# An antibody Fv against a Taibaiella helix-turn-helix protein

The starting design was an antibody Fv set against a helix-turn-helix protein from Taibaiella chishuiensis, possibly one domain of it. The structures and binding effects described here, however plausible, were all computed and never measured.

Target sequence: MDITYIREKIKLLRRTKGITQKEMGSRLYMDERSYAKIERGEKKSIDILLLTSIADKLNVDLETLLGKENTAAATQAANTTTTTTGNTDIHSLIEAHQALREEIQQLKDEIKTMISSHQEALRILRHSE

Starting design: VH: EVQLQQSGAELVKAGASVKLSCPASGLILTYFYVHWVKQRPEQGLEWIGRIYAFNGQTKFDPKFQGKATITADTSSNTAYLQLSSLTSEDTAVYYCARSRSNVLDYWGQGTTLTVSS VL: DIQMTQSSSSFSVSLGDRVTITCKATEDLLKELAWYQQKPGSAPRLLISGASKLETGVPSRFSGSGSGKDYTLSITSLQTEDVATYYCQQTLETQLTFGGGTKLEIK

Predicted starting complex, target first:
């Protein structure tokens, strides 16, 4: 996950919509200083629940904040099973299934990493940094 | 091959409800957003709403809140649009379409709904 | 919510013409814009995403450009199969909105 891309995207969307950092903080139930730290990158991670809330207050989908590359990786792991619904060749089904298992494992590892960064972002938000 | 094979034309009396279907083949519905788009005769395209079939979350254009309900059945790989309290204003072609990034990259052929008095 | 305007509802065109269709948004789309072609009696077909990315299977005579609030779809050397209605759609916000459409008609 490219956190720099996400922070720059948030800032760009907020400014394009004419929303101040103070107003954005108000929409997210946090003070302006705490919100500004999110945009400046003073924290190495952003909680996925916070990203979802930010996306909602900007009227965009979470996928828009993540970017096509982050979303495509998750989609590609999920979409390799599409061949299993339309494929009648048993050998091809077995190979697609094995490839999907590997991609699912990679996605699970990425999710574990995101969960680990989750606690740090929550701690930051609750202590008004 | 990906297909969204919508149900056939419907003729329904004003005041009734109708449920339009969008069965999918060649794709797993839970991996996509399914959108519904209204087009009145010789008019433009009007977004009704969407569902993320994985978790059932929906979003609607405010004009369709209370009029439209969008559901999905993951076991049958089918999305549905239900319209209530039908009036002549609901006479239109209704499309289902899929997305992952708000780009509607595949569309069903549409279902024509005619509301009679 | 972002509103989309296509200022021309129709054009009379000749085969071989270069045609330019415009689309204006009320907010900067950051190039999050798609173009669709709809022939009579058929569903819309995606032509362009990301303002300028041509979809697979779309003839190269189609192109898209623009940024900010202003976008264009261009067709060089118009063919008979290009007679259709063209819609723009912003893809930035969760609530999708379409332009009113621009219909091409042969003179």
């Amino acid at each position: 996950m490219d956190i720099t891309y996400i922070r720059e995207k948030i800032k760009l969307l907020r400014r394009t919509k004419g929303i101040t950092q103070k107003e954005m903080g108000s929409r997210l139930y946090m003070d302006e200083r705490s919100y500004a730290k999110i945009e400046r990158g003073e924290k190495k991670s952003i909680d996925i629940l916070l990203l979802t809330s930010i996306a909602d207050k900007l009227n965009v989908d979470l996928e828009t904040l993540l970017g096509k590359e982050n979303t495509a990786a998750a989609t590609q792991a999920a979409n390799t099973t599409t061949t299993t619904t339309g494929n009648t060749d048993i050998h091809s089904l077995i190979e697609a299934h094995q490839a999907l298992r590997e991609e699912i494992q990679q996605l699970k590892d990425e999710i574990k990493t995101m969960i680990s960064s989750h606690q740090e972002a929550l701690r930051i938000l609750r202590h008004s940094e | 091959e990906v297909q969204l094979q919508q149900s056939g034309a419907e003729l329904v009396k004003a005041g009734a409800s109708v449920k339009l279907s969008c069965p999918a083949s060649g794709l797993i519905l839970t991996y996509f957003y399914v959108h519904w788009v209204k087009q009145r005769p010789e008019q433009g395209l009007e977004w009704i709403g969407r569902i993320y079939a994985f978790n059932g979350q929906t979003k609607f254009d405010p004009k369709f809140q209370g009029k439209a309900t969008i559901t999905a059945d993951t076991s049958s790989n089918t999305a549905y649009l239900q319209l209530s309290s039908l009036t002549s204003e609901d006479t239109a072609v209704y499309y289902c379409a899929r997305s992952r990034s708000n780009v509607l990259d595949y569309w069903g052929q549409g279902t024509t709904l005619t509301v009679s008095s | 919510d972002i509103q989309m305007t296509q200022s021309s509802s129709s054009f009379s065109v000749s085969l071989g013409d270069r045609v330019t269709i415009t689309c204006k948004a009320t907010e900067d789309l950051l190039k999050e814009l798609a173009w669709y072609q709809q022939k009579p009696g058929s569903a819309p077909r995606l032509l362009i995403s990301g303002a300028s990315k041509l979809e697979t299977g779309v003839p190269s005579r189609f192109s898209g450009s623009g940024s900010g609030k202003d976008y264009t779809l261009s067709i060089t050397s118009l063919q008979t199969e290009d007679v259709a209605t063209y819609y723009c759609q912003q893809t930035l916000e969760t609530q999708l909105t379409f332009g009113g459409g621009t219909k091409l008609e042969i003179k």

Numbering runs sequentially along each chain, not by an antibody scheme. Binder residues are labelled heavy or light.

The light chain lay along a target helix and a nearby loop. Light D28 rested on target T16, light L30 on target L12 and L13, and light L92 on target L13 and V60. Light E27 and E93 formed salt bridges with target K17, while light T94 hydrogen-bonded to target N59 and D61. Heavy R50 and K59 paired with target D61 and D56, respectively. Hydrogen bonds also joined heavy N102 to target D61 and heavy Y33 to target E63.

## Light CDR3 and the target loop

Trial 1 made light D28G and T94L in the starting design. Light D28 had touched target T16, and light T94 had bonded to target D61 and, backbone to backbone, to target N59. The variant was predicted to lose a great deal of affinity and was dropped. No reliable pose emerged. Leucine has no hydroxyl to offer an aspartate and glycine can loosen a loop, so either change could have been responsible.

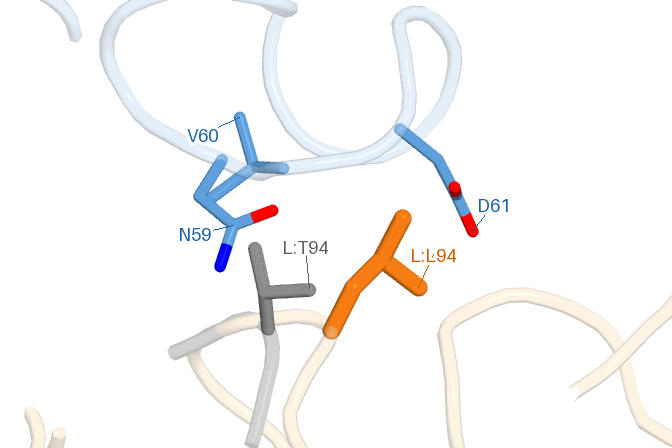
Light T94L beside target N59, V60 and D61, with the old side chain gray, the new one orange and target residues blue. Only one of the repeated predictions is pictured each time, with dashes for its possible hydrogen bonds; some don't hold up in repeat predictions, and the text doesn't count them.

Trial 2 combined heavy L27S and Y31T with light E93V and T94S. The heavy residues had no lasting contacts, whereas the light pair had engaged target K17, N59 and D61. Engineered into the running best, these changes loosened predicted binding sharply. The binder could not be placed with confidence. Removing the charge opposite target K17 was a plausible cause, though it was not isolated.

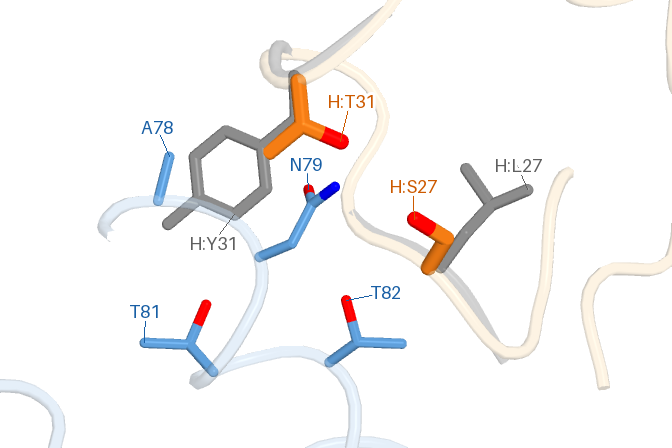
Heavy Y31T and L27S, laid onto the earlier design's pose, with target A78, N79, T81 and T82.

Trial 3 tested light E93D alone, at the glutamate that paired with target K17 and rested on target N59. Predicted binding went far down, and the starting design stayed in place. There was no trustworthy pose to inspect. Aspartate keeps the charge but is a methylene shorter, which suggested that reach or geometry mattered in this particular background.

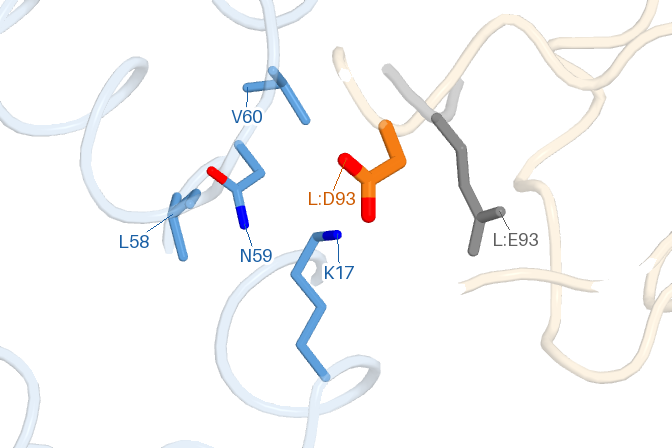
Light E93D with target K17, L58, N59 and V60.

## Heavy CDR1, heavy CDR3 and neighbouring contacts

Trial 4 paired heavy G26S, at a position without steady contact, with heavy N102S, where the asparagine had bonded to target D61. Under this variant, the computed interaction was essentially unaffected, and neither change was kept. The pose shifted, and the serine at heavy 102 only grazed target D61. The asparagine's hydrogen bond therefore seemed dispensable.

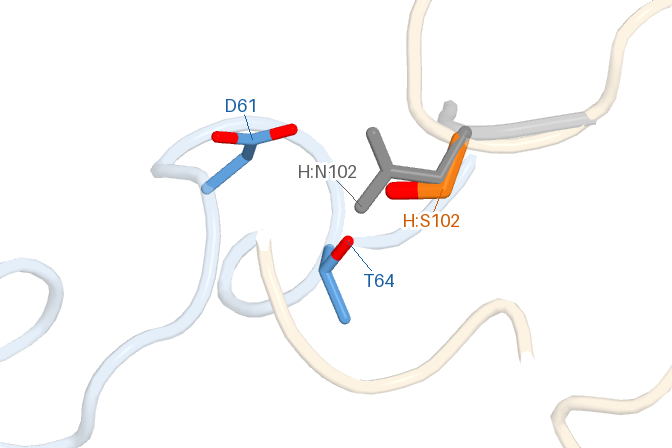
Heavy N102S with target D61 and T64, the old binder laid onto the new pose.

Trial 5 introduced heavy Y31D, F32M, Y33H and R100F. Heavy Y33 had bonded to target E63, heavy R100 had brushed target E63 and T75, and the others had no regular partner. The result was a large predicted affinity loss, with no dependable pose. Losing both a hydroxyl and a positive charge near the target glutamate may have hurt, but the individual effects could not be separated.

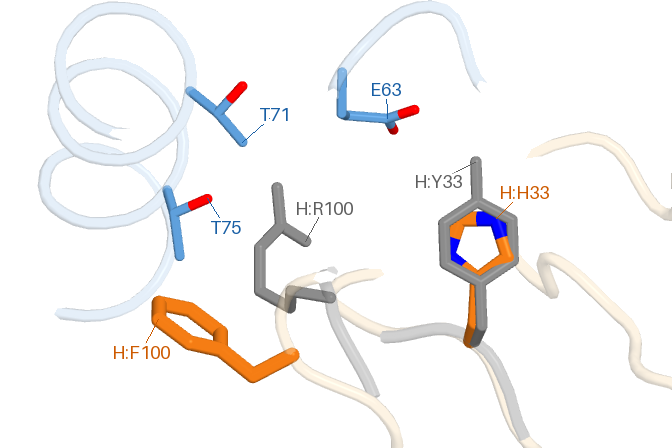
Heavy R100F and Y33H, laid onto the earlier design's pose, with target E63, T71 and T75.

Trial 6 made heavy G26R, L27W and Y31L together with light L92T. Only light L92 had been in steady contact, against target L13 and V60. With these changes, the binder was modelled as holding the target much less firmly, and its placement was uncertain. A small, polar threonine probably suited that hydrophobic patch poorly, although the heavy changes could also have disturbed their loop.

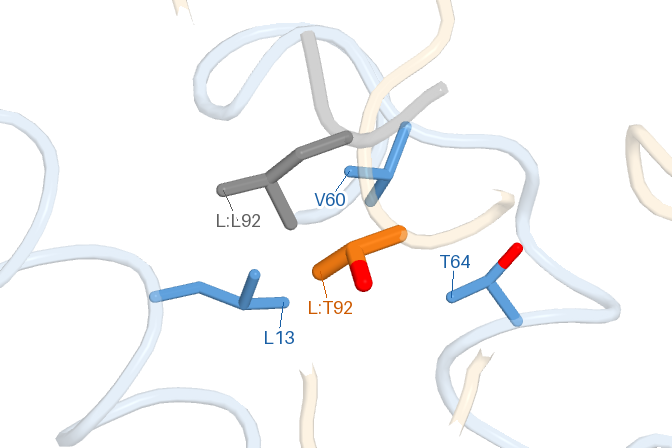
Light L92T with target L13, V60 and T64.

Trial 7, still built on the starting design, made heavy Y31G at a tyrosine with no persistent target contact. The variant was predicted to gain affinity and became the running best. The glycine made no steady contact either, so contacts at this position did not explain the gain. The pose shifted, perhaps because a less bulky, more flexible loop let the Fv settle differently.

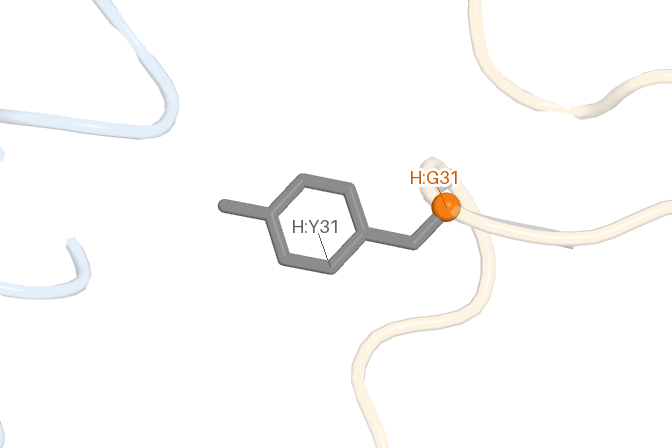
Heavy Y31G, the old binder laid onto the new pose, with no target residue near enough to draw.

## Heavy CDR2 and the light-chain loops

Trial 8 made heavy Y52F, taking the hydroxyl from a residue without a stable target partner. Engineered into the running best, the change loosened predicted binding and was not kept. In a shifted pose, the phenylalanine lay against target S92, and light K53 no longer sat near the like charge of target K68. Both looked helpful, so the contacts left the loss unexplained.

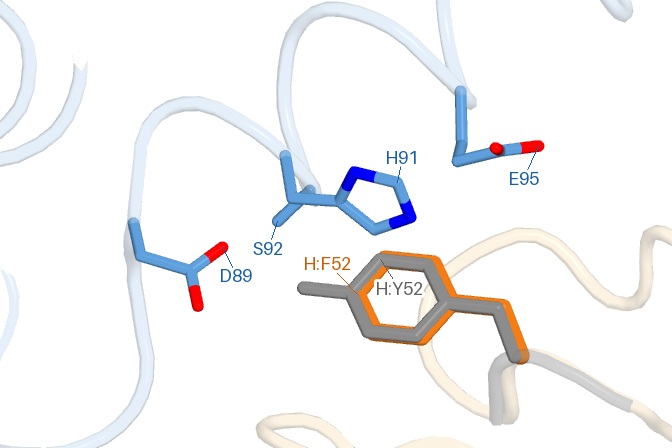
Heavy Y52F with target D89, H91, S92 and E95, the old binder laid onto the new pose.

Trial 9 made light D28R and L30Y, where the old residues had covered target T16, L12 and L13. Computed binding went down steeply, and no convincing pose was found. Both replacements were larger and may have crowded the helix face. The arginine might also have been repelled by the basic residues of that helix.

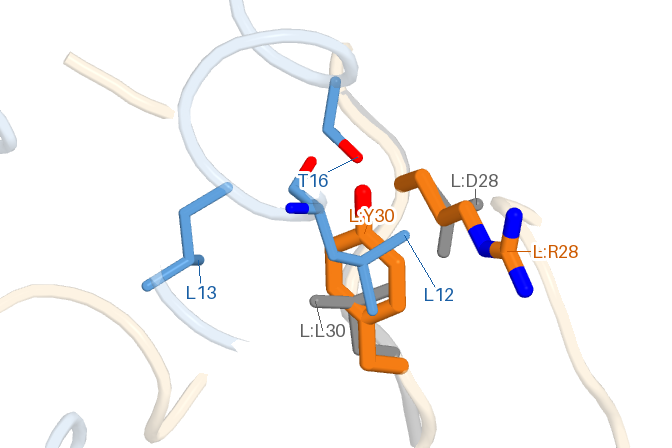
Light L30Y and D28R, laid onto the earlier design's pose, with target L12, L13 and T16.

Trial 10 combined heavy I28T with light T94V. Heavy I28 had no steady contact, while light T94 had bonded to the backbone of target N59 and to both the backbone and side chain of target D61. Under this variant, the modelled interaction was disfavoured, and the running best stood. Valine kept the backbone bond to target N59 and leaned on target V60, but the bonds to target D61 were gone. That trade may have been costly in this setting, though the heavy change could have contributed.

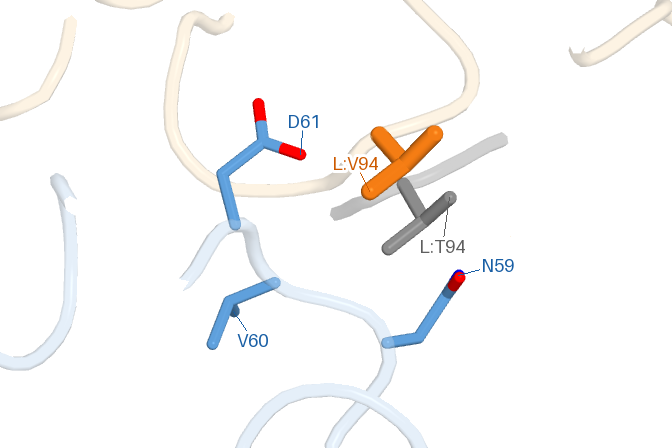
Light T94V with target N59, V60 and D61.

Trial 11 brought together heavy F54R and light E32Y, E93D and T94V. Heavy F54 and light E32 had lacked steady partners, while light E93 and T94 had engaged target K17, N59 and D61. The result was a predicted affinity gain, and the whole set was carried forward.

The pose shifted. Heavy R54 hydrogen-bonded to target S92, and light Y32 bonded to target K9 while resting on target T64. Light D93 kept the salt bridge to target K17, and light V94 kept the backbone bond to target N59 and touched target V60. Elsewhere, light L30 reached target T16 and light K53 moved away from target K68, while light E27 lost target K17 and light L92 lost target L13. Light E93D and T94V had each appeared in poorer variants, so their effects probably depended on context. The new polar contacts may have offset their cost or supported a pose that suited them, but no single change could be credited.

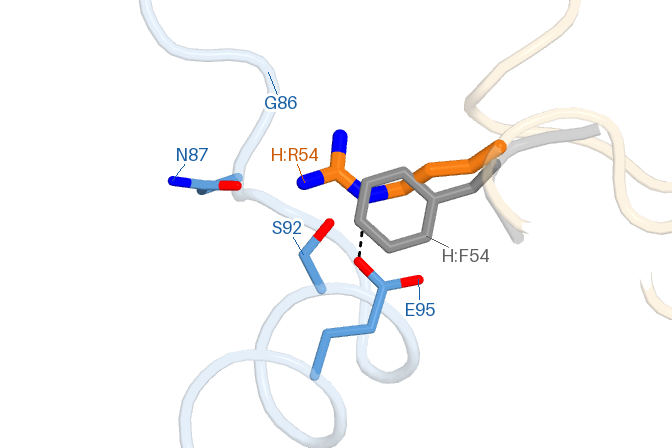
Heavy F54R with target G86, N87, S92 and E95, the old binder laid onto the new pose.

## Heavy CDR2 and the wider interface

Trial 12 made heavy N55I, where the asparagine had rested against target E95. With this change, the binder was predicted to hold the target about as firmly, and the running best was retained. Isoleucine touched the same glutamate, while heavy R54 lost its hydrogen bond to target S92. Any benefit in packing may have been cancelled by that loss.

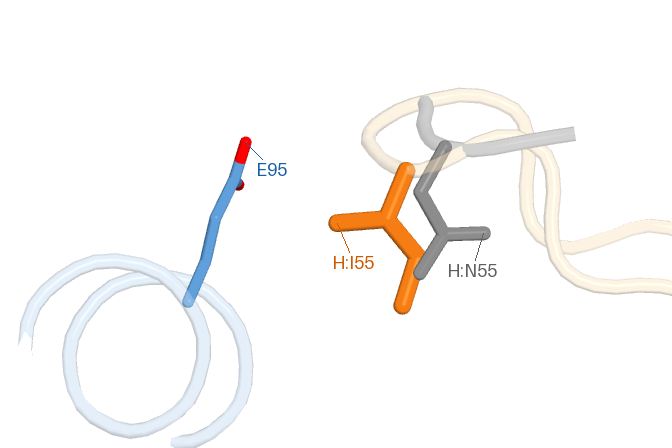
Heavy N55I with target E95.

Trial 13 paired heavy T30A with heavy Y52F. Heavy T30 had skimmed target D89, and heavy Y52 by now bonded to target D89 and lay against target H91. The variant was expected to keep roughly the affinity of the running best and was not adopted. Alanine had no steady contact, and phenylalanine stayed on target H91 without the hydrogen bond. The ring seemed sufficient here, although the same substitution had been costly in the background of trial 8.

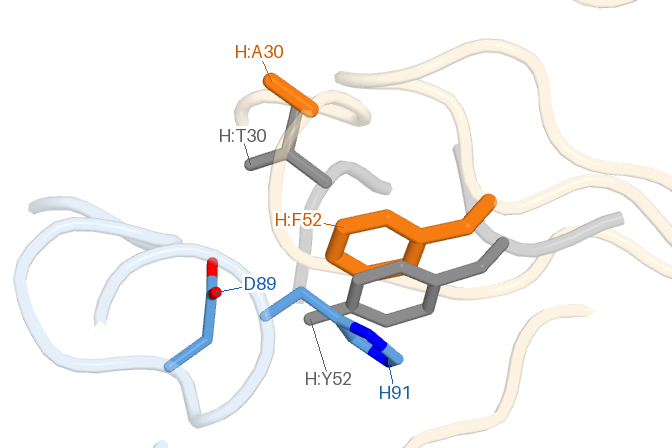
Heavy Y52F and T30A with target D89 and H91.

Trial 14 combined heavy N55I and N102G, replacing asparagines that had touched target E95 and bonded to target D61, respectively. Engineered into the running best, the pair tightened predicted binding, and both changes were kept. In a shifted pose, the isoleucine spread across target H91, S92 and E95, the glycine hardly reached target D61, and heavy Y33 regained its bond to target E63. Since heavy N55I alone had been neutral, heavy N102G appeared to matter, by itself or in combination. Removing its side chain may have made room for the heavy chain to reseat.

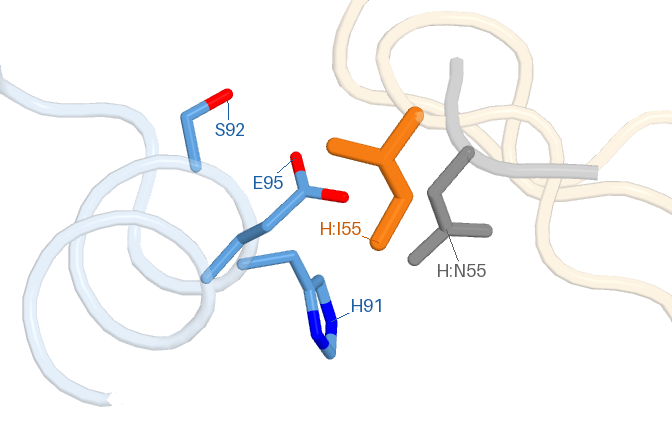
Heavy N55I with target H91, S92 and E95.

Trial 15 made heavy I28T and I55N with light Y32D and E55Q. Heavy I28 had grazed target T82, heavy I55 had covered target H91, S92 and E95, light Y32 had engaged target K9 and T64, and light E55 had no steady partner. Predicted binding went down, and the variant was set aside.

As the pose moved, light D32 formed a salt bridge with target K68, which heavy S101 also contacted. Heavy R54 reached target E95, but heavy N55 only brushed it, and heavy T28 skimmed target T83 and T84. Heavy Y33 lost its bond to target E63, heavy Y52 its packing against target D89, and light L30 its contact with target T16. The new salt bridge apparently could not repay losses spread across both chains.

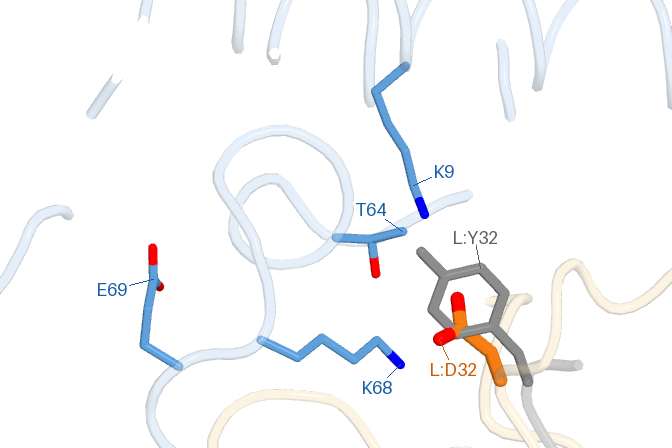
Light Y32D with target K9, T64, K68 and E69.

## The whole interface

The overall best design came from trial 14. It carried heavy Y31G, F54R, N55I and N102G with light E32Y, E93D and T94V. Its predicted binding was far better than that of the start, and its interface was modelled with moderate confidence.

Final design: VH: EVQLQQSGAELVKAGASVKLSCPASGLILTGFYVHWVKQRPEQGLEWIGRIYARIGQTKFDPKFQGKATITADTSSNTAYLQLSSLTSEDTAVYYCARSRSGVLDYWGQGTTLTVSS VL: DIQMTQSSSSFSVSLGDRVTITCKATEDLLKYLAWYQQKPGSAPRLLISGASKLETGVPSRFSGSGSGKDYTLSITSLQTEDVATYYCQQTLDVQLTFGGGTKLEIK

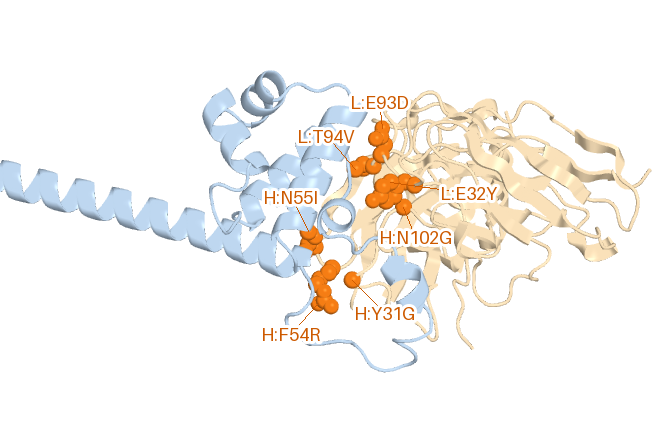
The whole final complex, with the target pale blue, the binder pale orange and side chains that differ from the start as orange spheres.

The predictions favoured a binder that met the target's charges with opposite ones: heavy R50, R54 and K59 against target D61, D89 and D56, respectively, and an acid at light 93 against target K17. Tyrosines suited the polar surfaces, with heavy Y33 at target E63 and H91, heavy Y52 at target D89 and H91, and light Y32 at target K9 and T64. Aliphatic side chains supplied packing, with light L30 on target L12 and T16, light V94 on target V60, and heavy I55 on target H91, S92 and E95. Target N59 was held by light Q95 and the backbone of light 94. Glycine was favoured at heavy 31 and, alongside heavy I55, at heavy 102.

The predictions argued against bulky residues at light 28 and 30, a polar residue at light 92, loss of the acid at light 93, and replacement of heavy Y33 and R100, although each warning came from grouped changes. They favoured aspartate at light 93 and valine at light 94 only in the company of heavy R54 and light Y32, so even conservative changes were best judged within the design that would carry them.